The target is a lumazine-binding protein from Bacteroidota, or possibly one domain of it: MKTTKEDSLAITQALEDYYFKGIYEGDTDKLRKVLNPGTLLFADIKGQPYFKTLDQYLDGVANRQSPKDSGKPFKGTVISVEVINTIAVAKVHVKMYEFNYDELLSFHKIDNRWMMVNKMFTDVSE

The starting design is a 64-residue minibinder: DPNMTKEEQLARFLELAESYPSEDPEERAEFERLGRALGQLAKRGELSPEDRKAYREVLSQFVA

Predicted complex (target, then binder):
Amino acid sequence: MKTTKEDSLAITQALEDYYFKGIYEGDTDKLRKVLNPGTLLFADIKGQPYFKTLDQYLDGVANRQSPKDSGKPFKGTVISVEVINTIAVAKVHVKMYEFNYDELLSFHKIDNRWMMVNKMFTDVSE
Amino acid sequence: DPNMTKEEQLARFLELAESYPSEDPEERAEFERLGRALGQLAKRGELSPEDRKAYREVLSQFVA
């Protein structure tokens, strides 16, 4: 029987193995292992509204130079994970190039896998 | 830069974005300064709709 601690560890592991590494490597196949089809992305960046579907986001990832290939700074950090039954919210911090993002990532347990269904984020000071 | 118009700032920001990351740390710092300055102009409503759209499109390229 899985506990809330086990669910939190599973979400953290998915963020490390698929989300952060996927962004770092520019690997959209890796990202799709944690990003549910139909995921929406909402943000304000430098005060400007941002909205993308998953496919629009992944097209952007595929069509840019990845952080790994660029040699630019990249670091993803899981701050907290709160789990309620089969839903969860993870708070993460991502440094990418000269940008720092705080992100609230919503998860749903679908077919016994924790999948991200919403990414809400904004740039912050370091 | 105190001598750049907002149109010149945007043009330079777009130029630096196309060549990002510059190997020159001065150009990387300039990109950051222009990004902040353009963000303030946009917040104050001082960019045209077309210029604001161009600025936002560049920002979207740097989304994690």
């Amino acid at each position: 029987m899985k506990t809330t601690k086990e669910d939190s560890l599973a979400i953290t592991q998915a963020l490390e193995d698929y989300y952060f590494k996927g962004i770092y490597e520019g690997d959209t196949d890796k990202l799709r292992k944690v990003l549910n089809p139909g995921t929406l992305l909402f943000a304000d960046i430098k005060g400007q509204p941002y909205f993308k579907t998953l496919d629009q986001y992944l097209d952007g990832v595929a069509n840019r130079q990845s952080p790994k290939d660029s040699g630019k700074p990249f670091k993803g950090t899981v701050i907290s994970v709160e789990v309620i039954n089969t839903i969860a919210v993870a708070k993460v911090h991502v440094k990418m190039y000269e940008f720092n993002y705080d992100e609230l990532l919503s998860f749903h347990k679908i077919d016994n896998r924790w999948m991200m269904v919403n990414k809400m984020f904004t740039d912050v000071s370091e | 830069d105190p001598n750049m118009t907002k149109e010149e700032q945007l043009a330079r920001f777009l130029e630096l974005a196309e060549s990002y990351p510059s190997e020159d740390p001065e150009e990387r710092a300039e990109f950051e300064r222009l990004g902040r300055a353009l963000g303030q102009l946009a917040k104050r409503g001082e960019l045209s709709p077309e210029d604001r759209k161009a600025y936002r499109e560049v920002l979207s390229q740097f989304v994690a």

The site combines hydrophobic and aromatic target residues (I45, Y50, Y97, F99, Y101, F121) with polar and charged ones (K46, Q48, R64, K72, E98, E103, K119). The binder meets it through helices 2 and 3, the loop around position 20 and its C-terminal tail. Below, residues belong to the binder unless marked as the target's. All structures and binding outcomes here are computed, not measured.

## Round 1: Y20L

Y20L is predicted to be neutral and is not kept. The loop tyrosine rests against target Y97 and E98 and hydrogen-bonds to the latter. Leucine retains only the packing on target E98, but a new backbone hydrogen bond with target K72 may compensate.

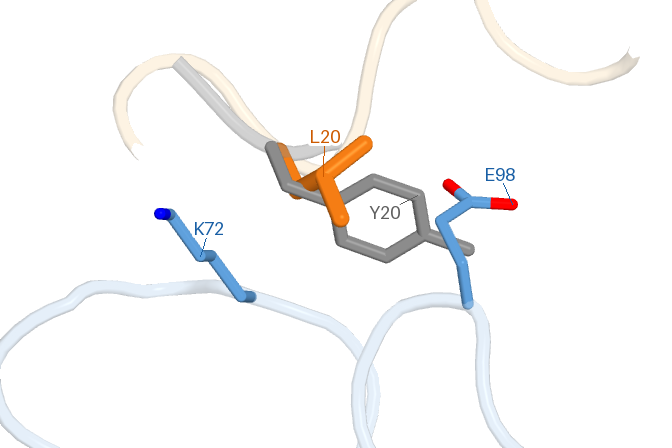
Y20L beside target K72 and E98, with the old binder laid onto the new pose (old side chain gray, new orange, target blue). Only one of the repeated predictions is pictured each time, with dashes for its possible hydrogen bonds; the text counts only contacts that most of the models share.

## Round 2: R56L and A64L

R56L with A64L gives a predicted loss. R56 had touched target Q48, while the terminal A64 sat against target V94 and Y101, its backbone bonded to target Y57 and K119. Leucine may crowd this pocket, but the variant cannot be placed reliably and neither change is isolated.

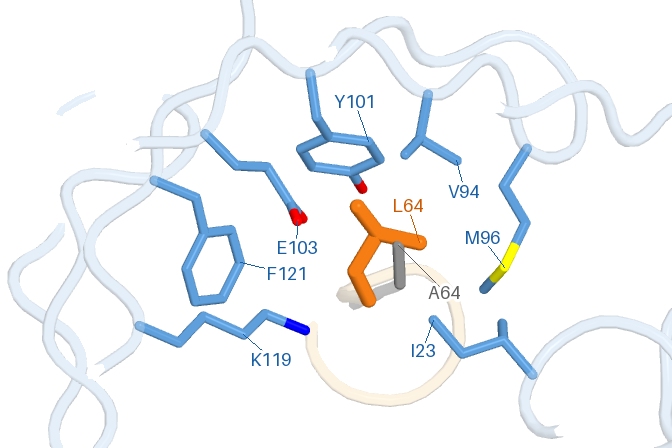
A64L among target V94, Y101, E103 and K119.

## Round 3: R56M

R56M leaves predicted affinity about the same, so the starting design remains the current lead. Methionine lies against target Q48 as arginine did, suggesting that this helix 3 position does not require a charge.

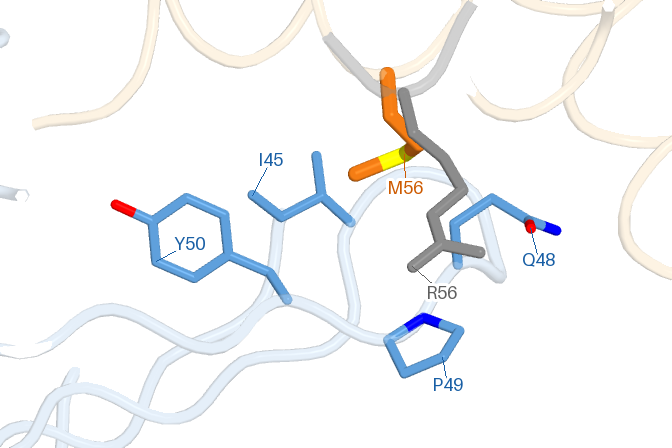
R56M near target I45, Q48, P49 and Y50.

## Round 4: L59T

L59T is predicted to diminish binding. From helix 3, leucine reaches target I45, K46, Q48 and F99. The shorter, more polar threonine probably covers this patch poorly, although its modelled position is too uncertain to confirm that.

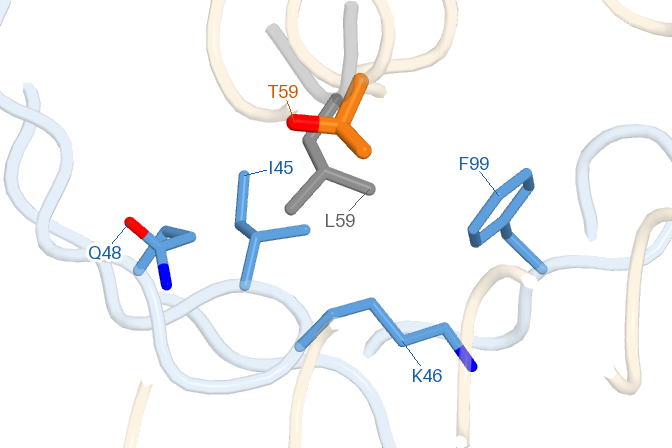
L59T with target I45, K46, Q48 and F99.

## Round 5: E32G and L59D

The predicted effect of E32G with L59D is negative. Glycine removes the side chain that met target E98 and may loosen helix 2, while aspartate puts a charge where leucine faced target I45 and F99. Either could be responsible, and no dependable pose distinguishes them.

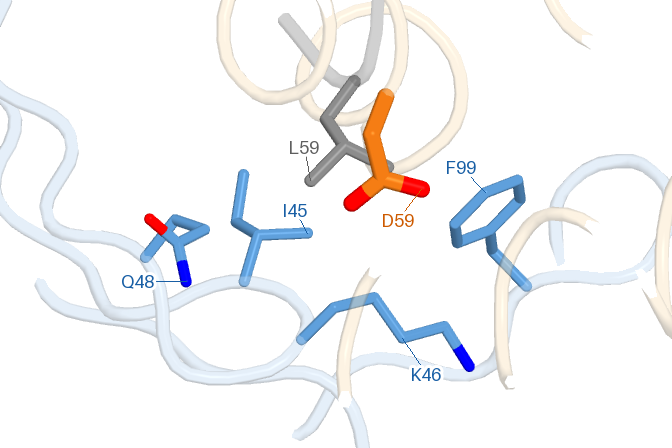
L59D near target I45 and F99, with the variant laid onto the earlier pose.

## Round 6: R56H and S60W

Together, R56H and S60W are predicted to be neutral, and neither is retained. Histidine adds hydrogen bonds with target Q48 and Y50. Where serine touched only target Y50, tryptophan also reaches target L41, I45, K52 and F121. However, L59 loses target I45 and Q48, which may cancel these additions.

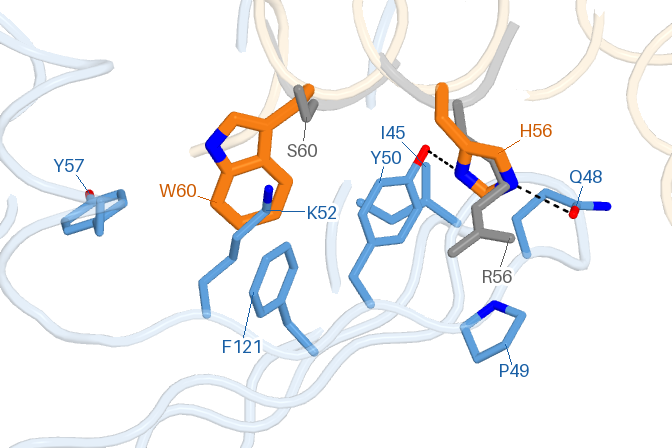
S60W and R56H with target I45, Q48, Y50, K52 and F121.

## Round 7: R28D and A64S

R28D with A64S produces a large predicted gain and becomes the current lead. On helix 2, arginine only grazed target E98, whereas aspartate forms a salt bridge with target K72. Serine preserves alanine's contacts and adds hydrogen bonds to target E103 and K119, plausibly because a small hydroxyl can satisfy these charged groups without crowding them. The backbone of Q61 also gains a bond to target R64. The share due to each change is unknown.

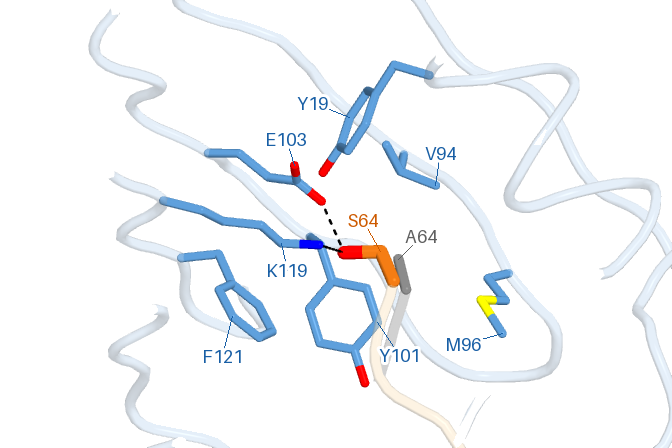
A64S among target V94, Y101, E103 and K119.

## Round 8: K43I and F62W

Predicted affinity is lower with K43I and F62W. On helix 2, isoleucine largely gives up lysine's contact with target K46. Tryptophan keeps phenylalanine's contacts with target Y97, F99 and Y101 and adds target R64. The cost may lie in the lost packing or in accommodating a larger ring.

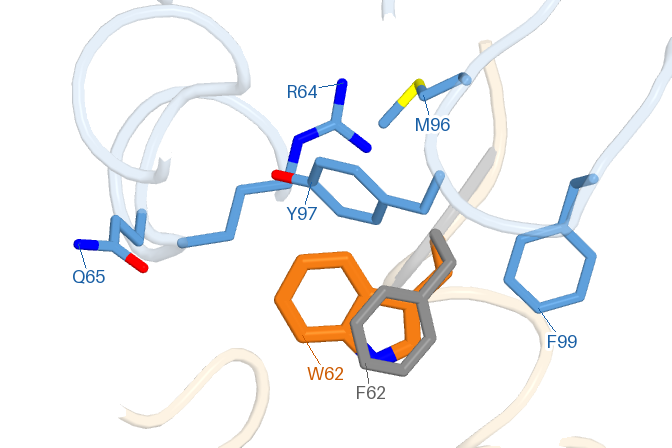
F62W beside target R64, Y97 and F99.

## Round 9: Y55F and Q61K

Y55F with Q61K is predicted to be beneficial, and both join the current lead. On helix 3, either ring at 55 lies against target K46 and Q48, and either residue at 61 makes a backbone hydrogen bond with target R64. These unchanged contacts do not explain the gain.

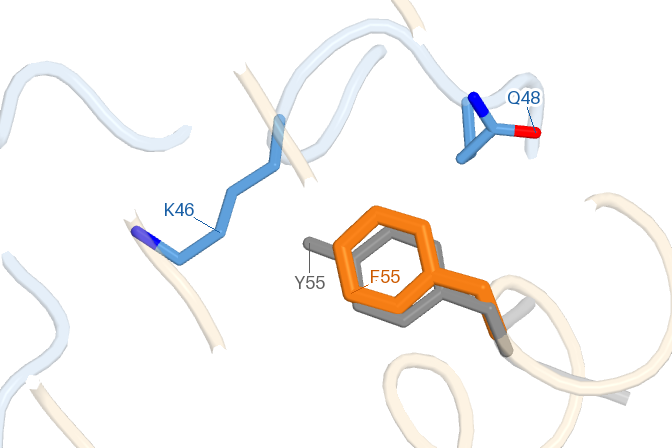
Y55F beside target K46 and Q48.

## Round 10: D28E and S64M

D28E with S64M brings a large predicted loss. Glutamate keeps the salt bridge to target K72, but its longer side chain approaches the like charge of target E98. Methionine forfeits serine's side-chain hydrogen bonds and leaves target V94 for target R64, M96 and F99. Repulsion and lost polar pairing may both contribute.

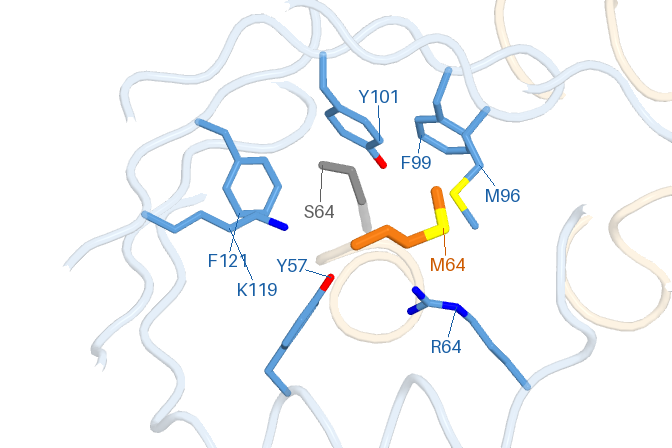
S64M among target R64, M96, F99, Y101 and K119.

## Round 11: L59I and K61R

The pair L59I and K61R is predicted to be deleterious. Arginine preserves the backbone bond with target R64. Isoleucine still meets target I45 and F99 but misses target K46 and Q48, suggesting that shape matters at 59 as well as hydrophobicity.

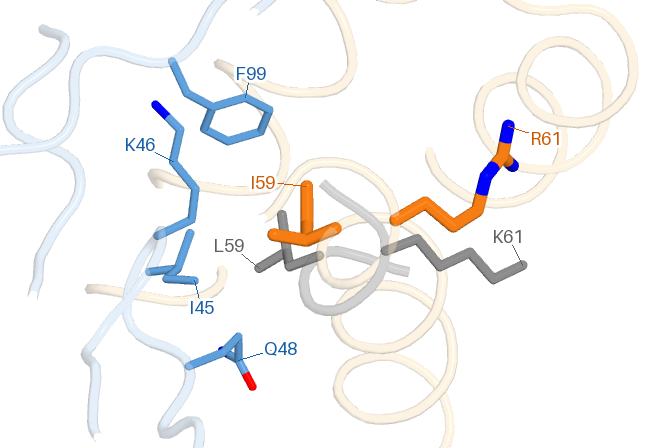
L59I and K61R with target I45, K46, Q48 and F99.

## Round 12: R52Q and S60W

R52Q with S60W is predicted to diminish binding sharply. Position 52 is marginal to the interface before and after. Tryptophan, unlike in round 6, leaves target Y50 for the patch that L59 occupies in the current lead. The K61 bond to target R64 and an S64 bond to target K119 disappear, so its bulk may unsettle the tail.

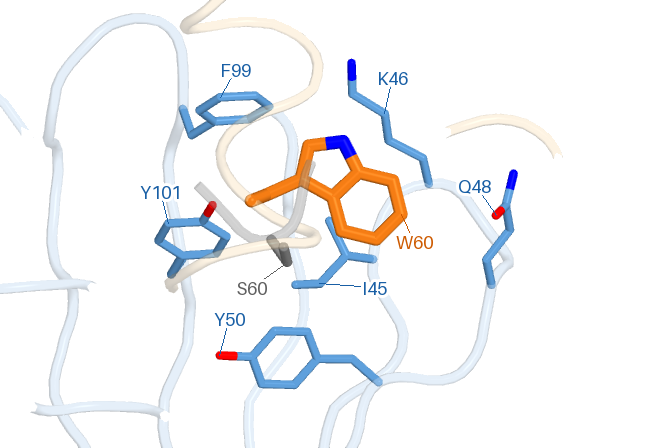
S60W with target I45, K46, Q48, Y50 and F99.

## Round 13: P21K and R56S

P21K and R56S together have a negative predicted effect. The loop proline's packing on target K72 and Y97 gives way to a backbone hydrogen bond with the former. Serine likewise trades arginine's packing on target Q48 and P49 for a hydrogen bond to that glutamine. The new bonds apparently do not repay the lost packing.

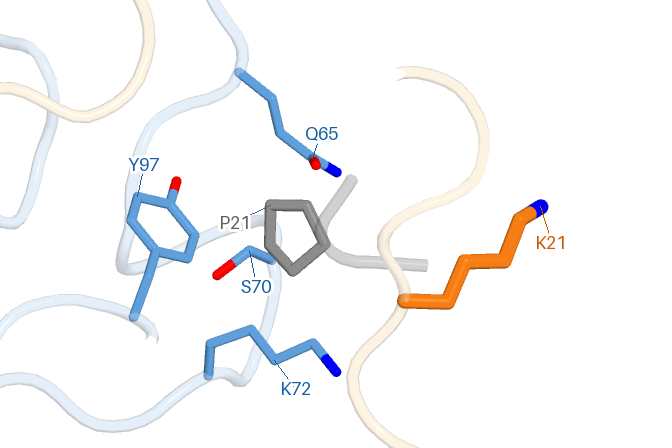
P21K near target Q65, S70, K72 and Y97.

## Round 14: G39A

G39A is predicted to boost binding and is carried forward. Glycine scarcely reached target K46, whereas alanine rests against it. The methyl group probably fills a small gap and may stabilize helix 2. The gain comes despite loss of the salt bridge between D28 and target K72.

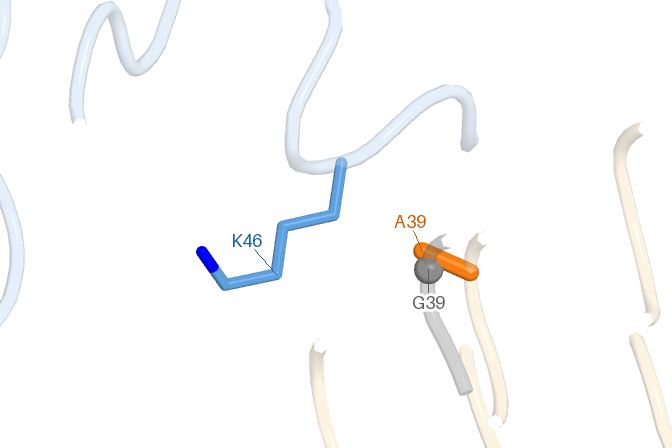
G39A beside target K46.

## Round 15: Y20R and A39L

With Y20R and A39L, predicted affinity is far lower. Arginine forms a salt bridge with target E98 but loses tyrosine's packing on target Y97 and its bond to the target E98 backbone. Leucine extends from target K46 to Q48. P21, S22 and E32 also lose contacts, suggesting a poorer fit around the loop.

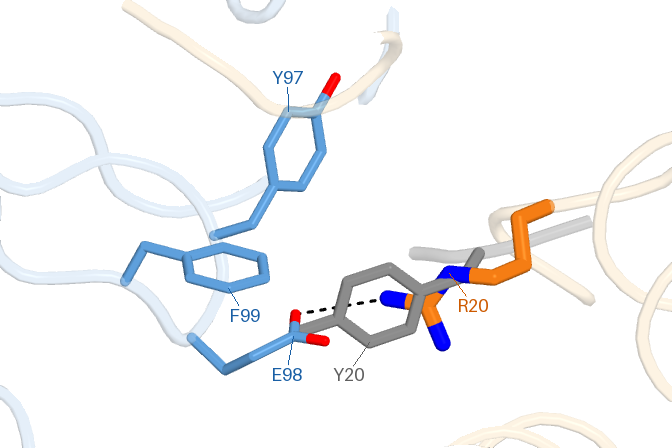
Y20R beside target Y97, E98 and F99.

## Round 16: Y20V and E32R

A large predicted loss follows Y20V with E32R. Valine lacks the ring and hydroxyl with which tyrosine engaged target Y97 and E98. Arginine might seem a better neighbor for target E98 than glutamate was, but without a reliable pose the role of either change is unclear.

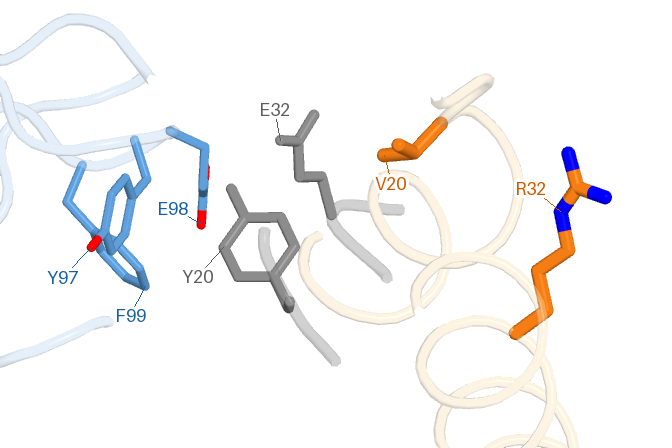
Y20V and E32R near target Y97, E98 and F99, with the variant laid onto the earlier pose.

## Round 17: A42Y and S60I

A42Y with S60I is predicted to be strongly deleterious. On helix 2, alanine only brushed target Q48, while tyrosine settles on target K46, which A39 no longer contacts. Isoleucine meets target Y50 as serine did. Y20 and S22 lose hydrogen bonds, so the added bulk may shift the binder.

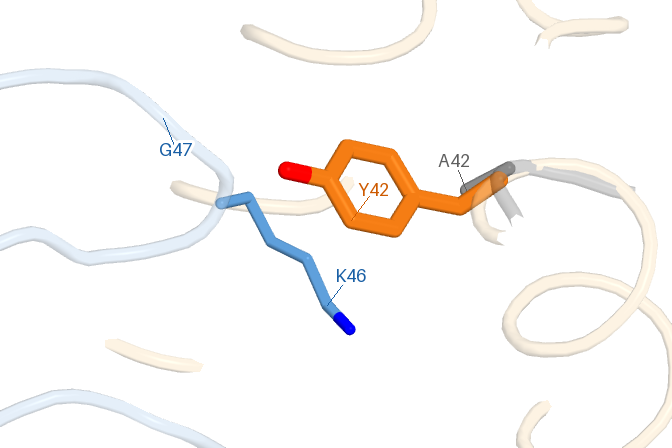
A42Y near target K46 and G47, with the old binder laid onto the new pose.

## The final design

The best design is the lead from round 14, which carries R28D, G39A, Y55F, Q61K and A64S: DPNMTKEEQLARFLELAESYPSEDPEEDAEFERLGRALAQLAKRGELSPEDRKAFREVLSKFVS

Its predicted affinity is far higher than that of the starting design, and its interface is modelled with confidence.

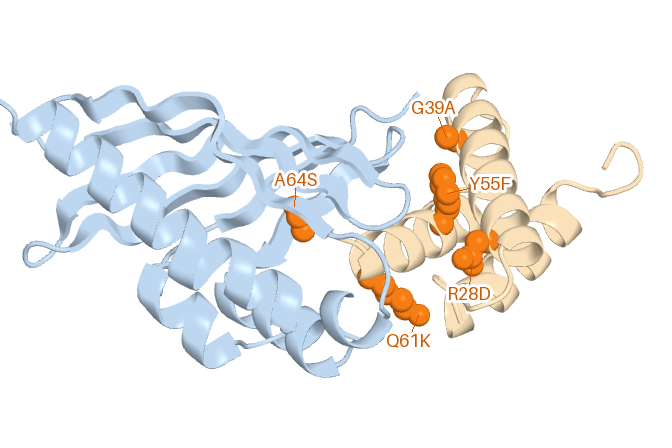
The final complex, with the target pale blue, the binder pale orange and the changed side chains as orange spheres.

The predictions favor an interface carried by helix 3 and the tail: leucine at 59 against target I45, K46, Q48 and F99, phenylalanine at 62 against target Y97 and F99, and valine at 63, never varied, against target Y50, Y57 and F121. At 64 they favor a small hydroxyl-bearing residue that can reach target E103 and K119. S64 with D28, and F55 with K61, are supported only as pairs. Elsewhere, they favor alanine at 39 against target K46, with Y20, P21 and E32 covering target K72, Y97 and E98. Leucine is tolerated at 20, as is methionine at 56.

The predictions disfavor polar or β-branched residues at 59 and, on the evidence of paired changes, large hydrophobic residues at 64. Variants with bulky residues at 39, 42 or 60, or a larger ring at 62, bring no predicted gain, so this target appears to reward close fit more than added size.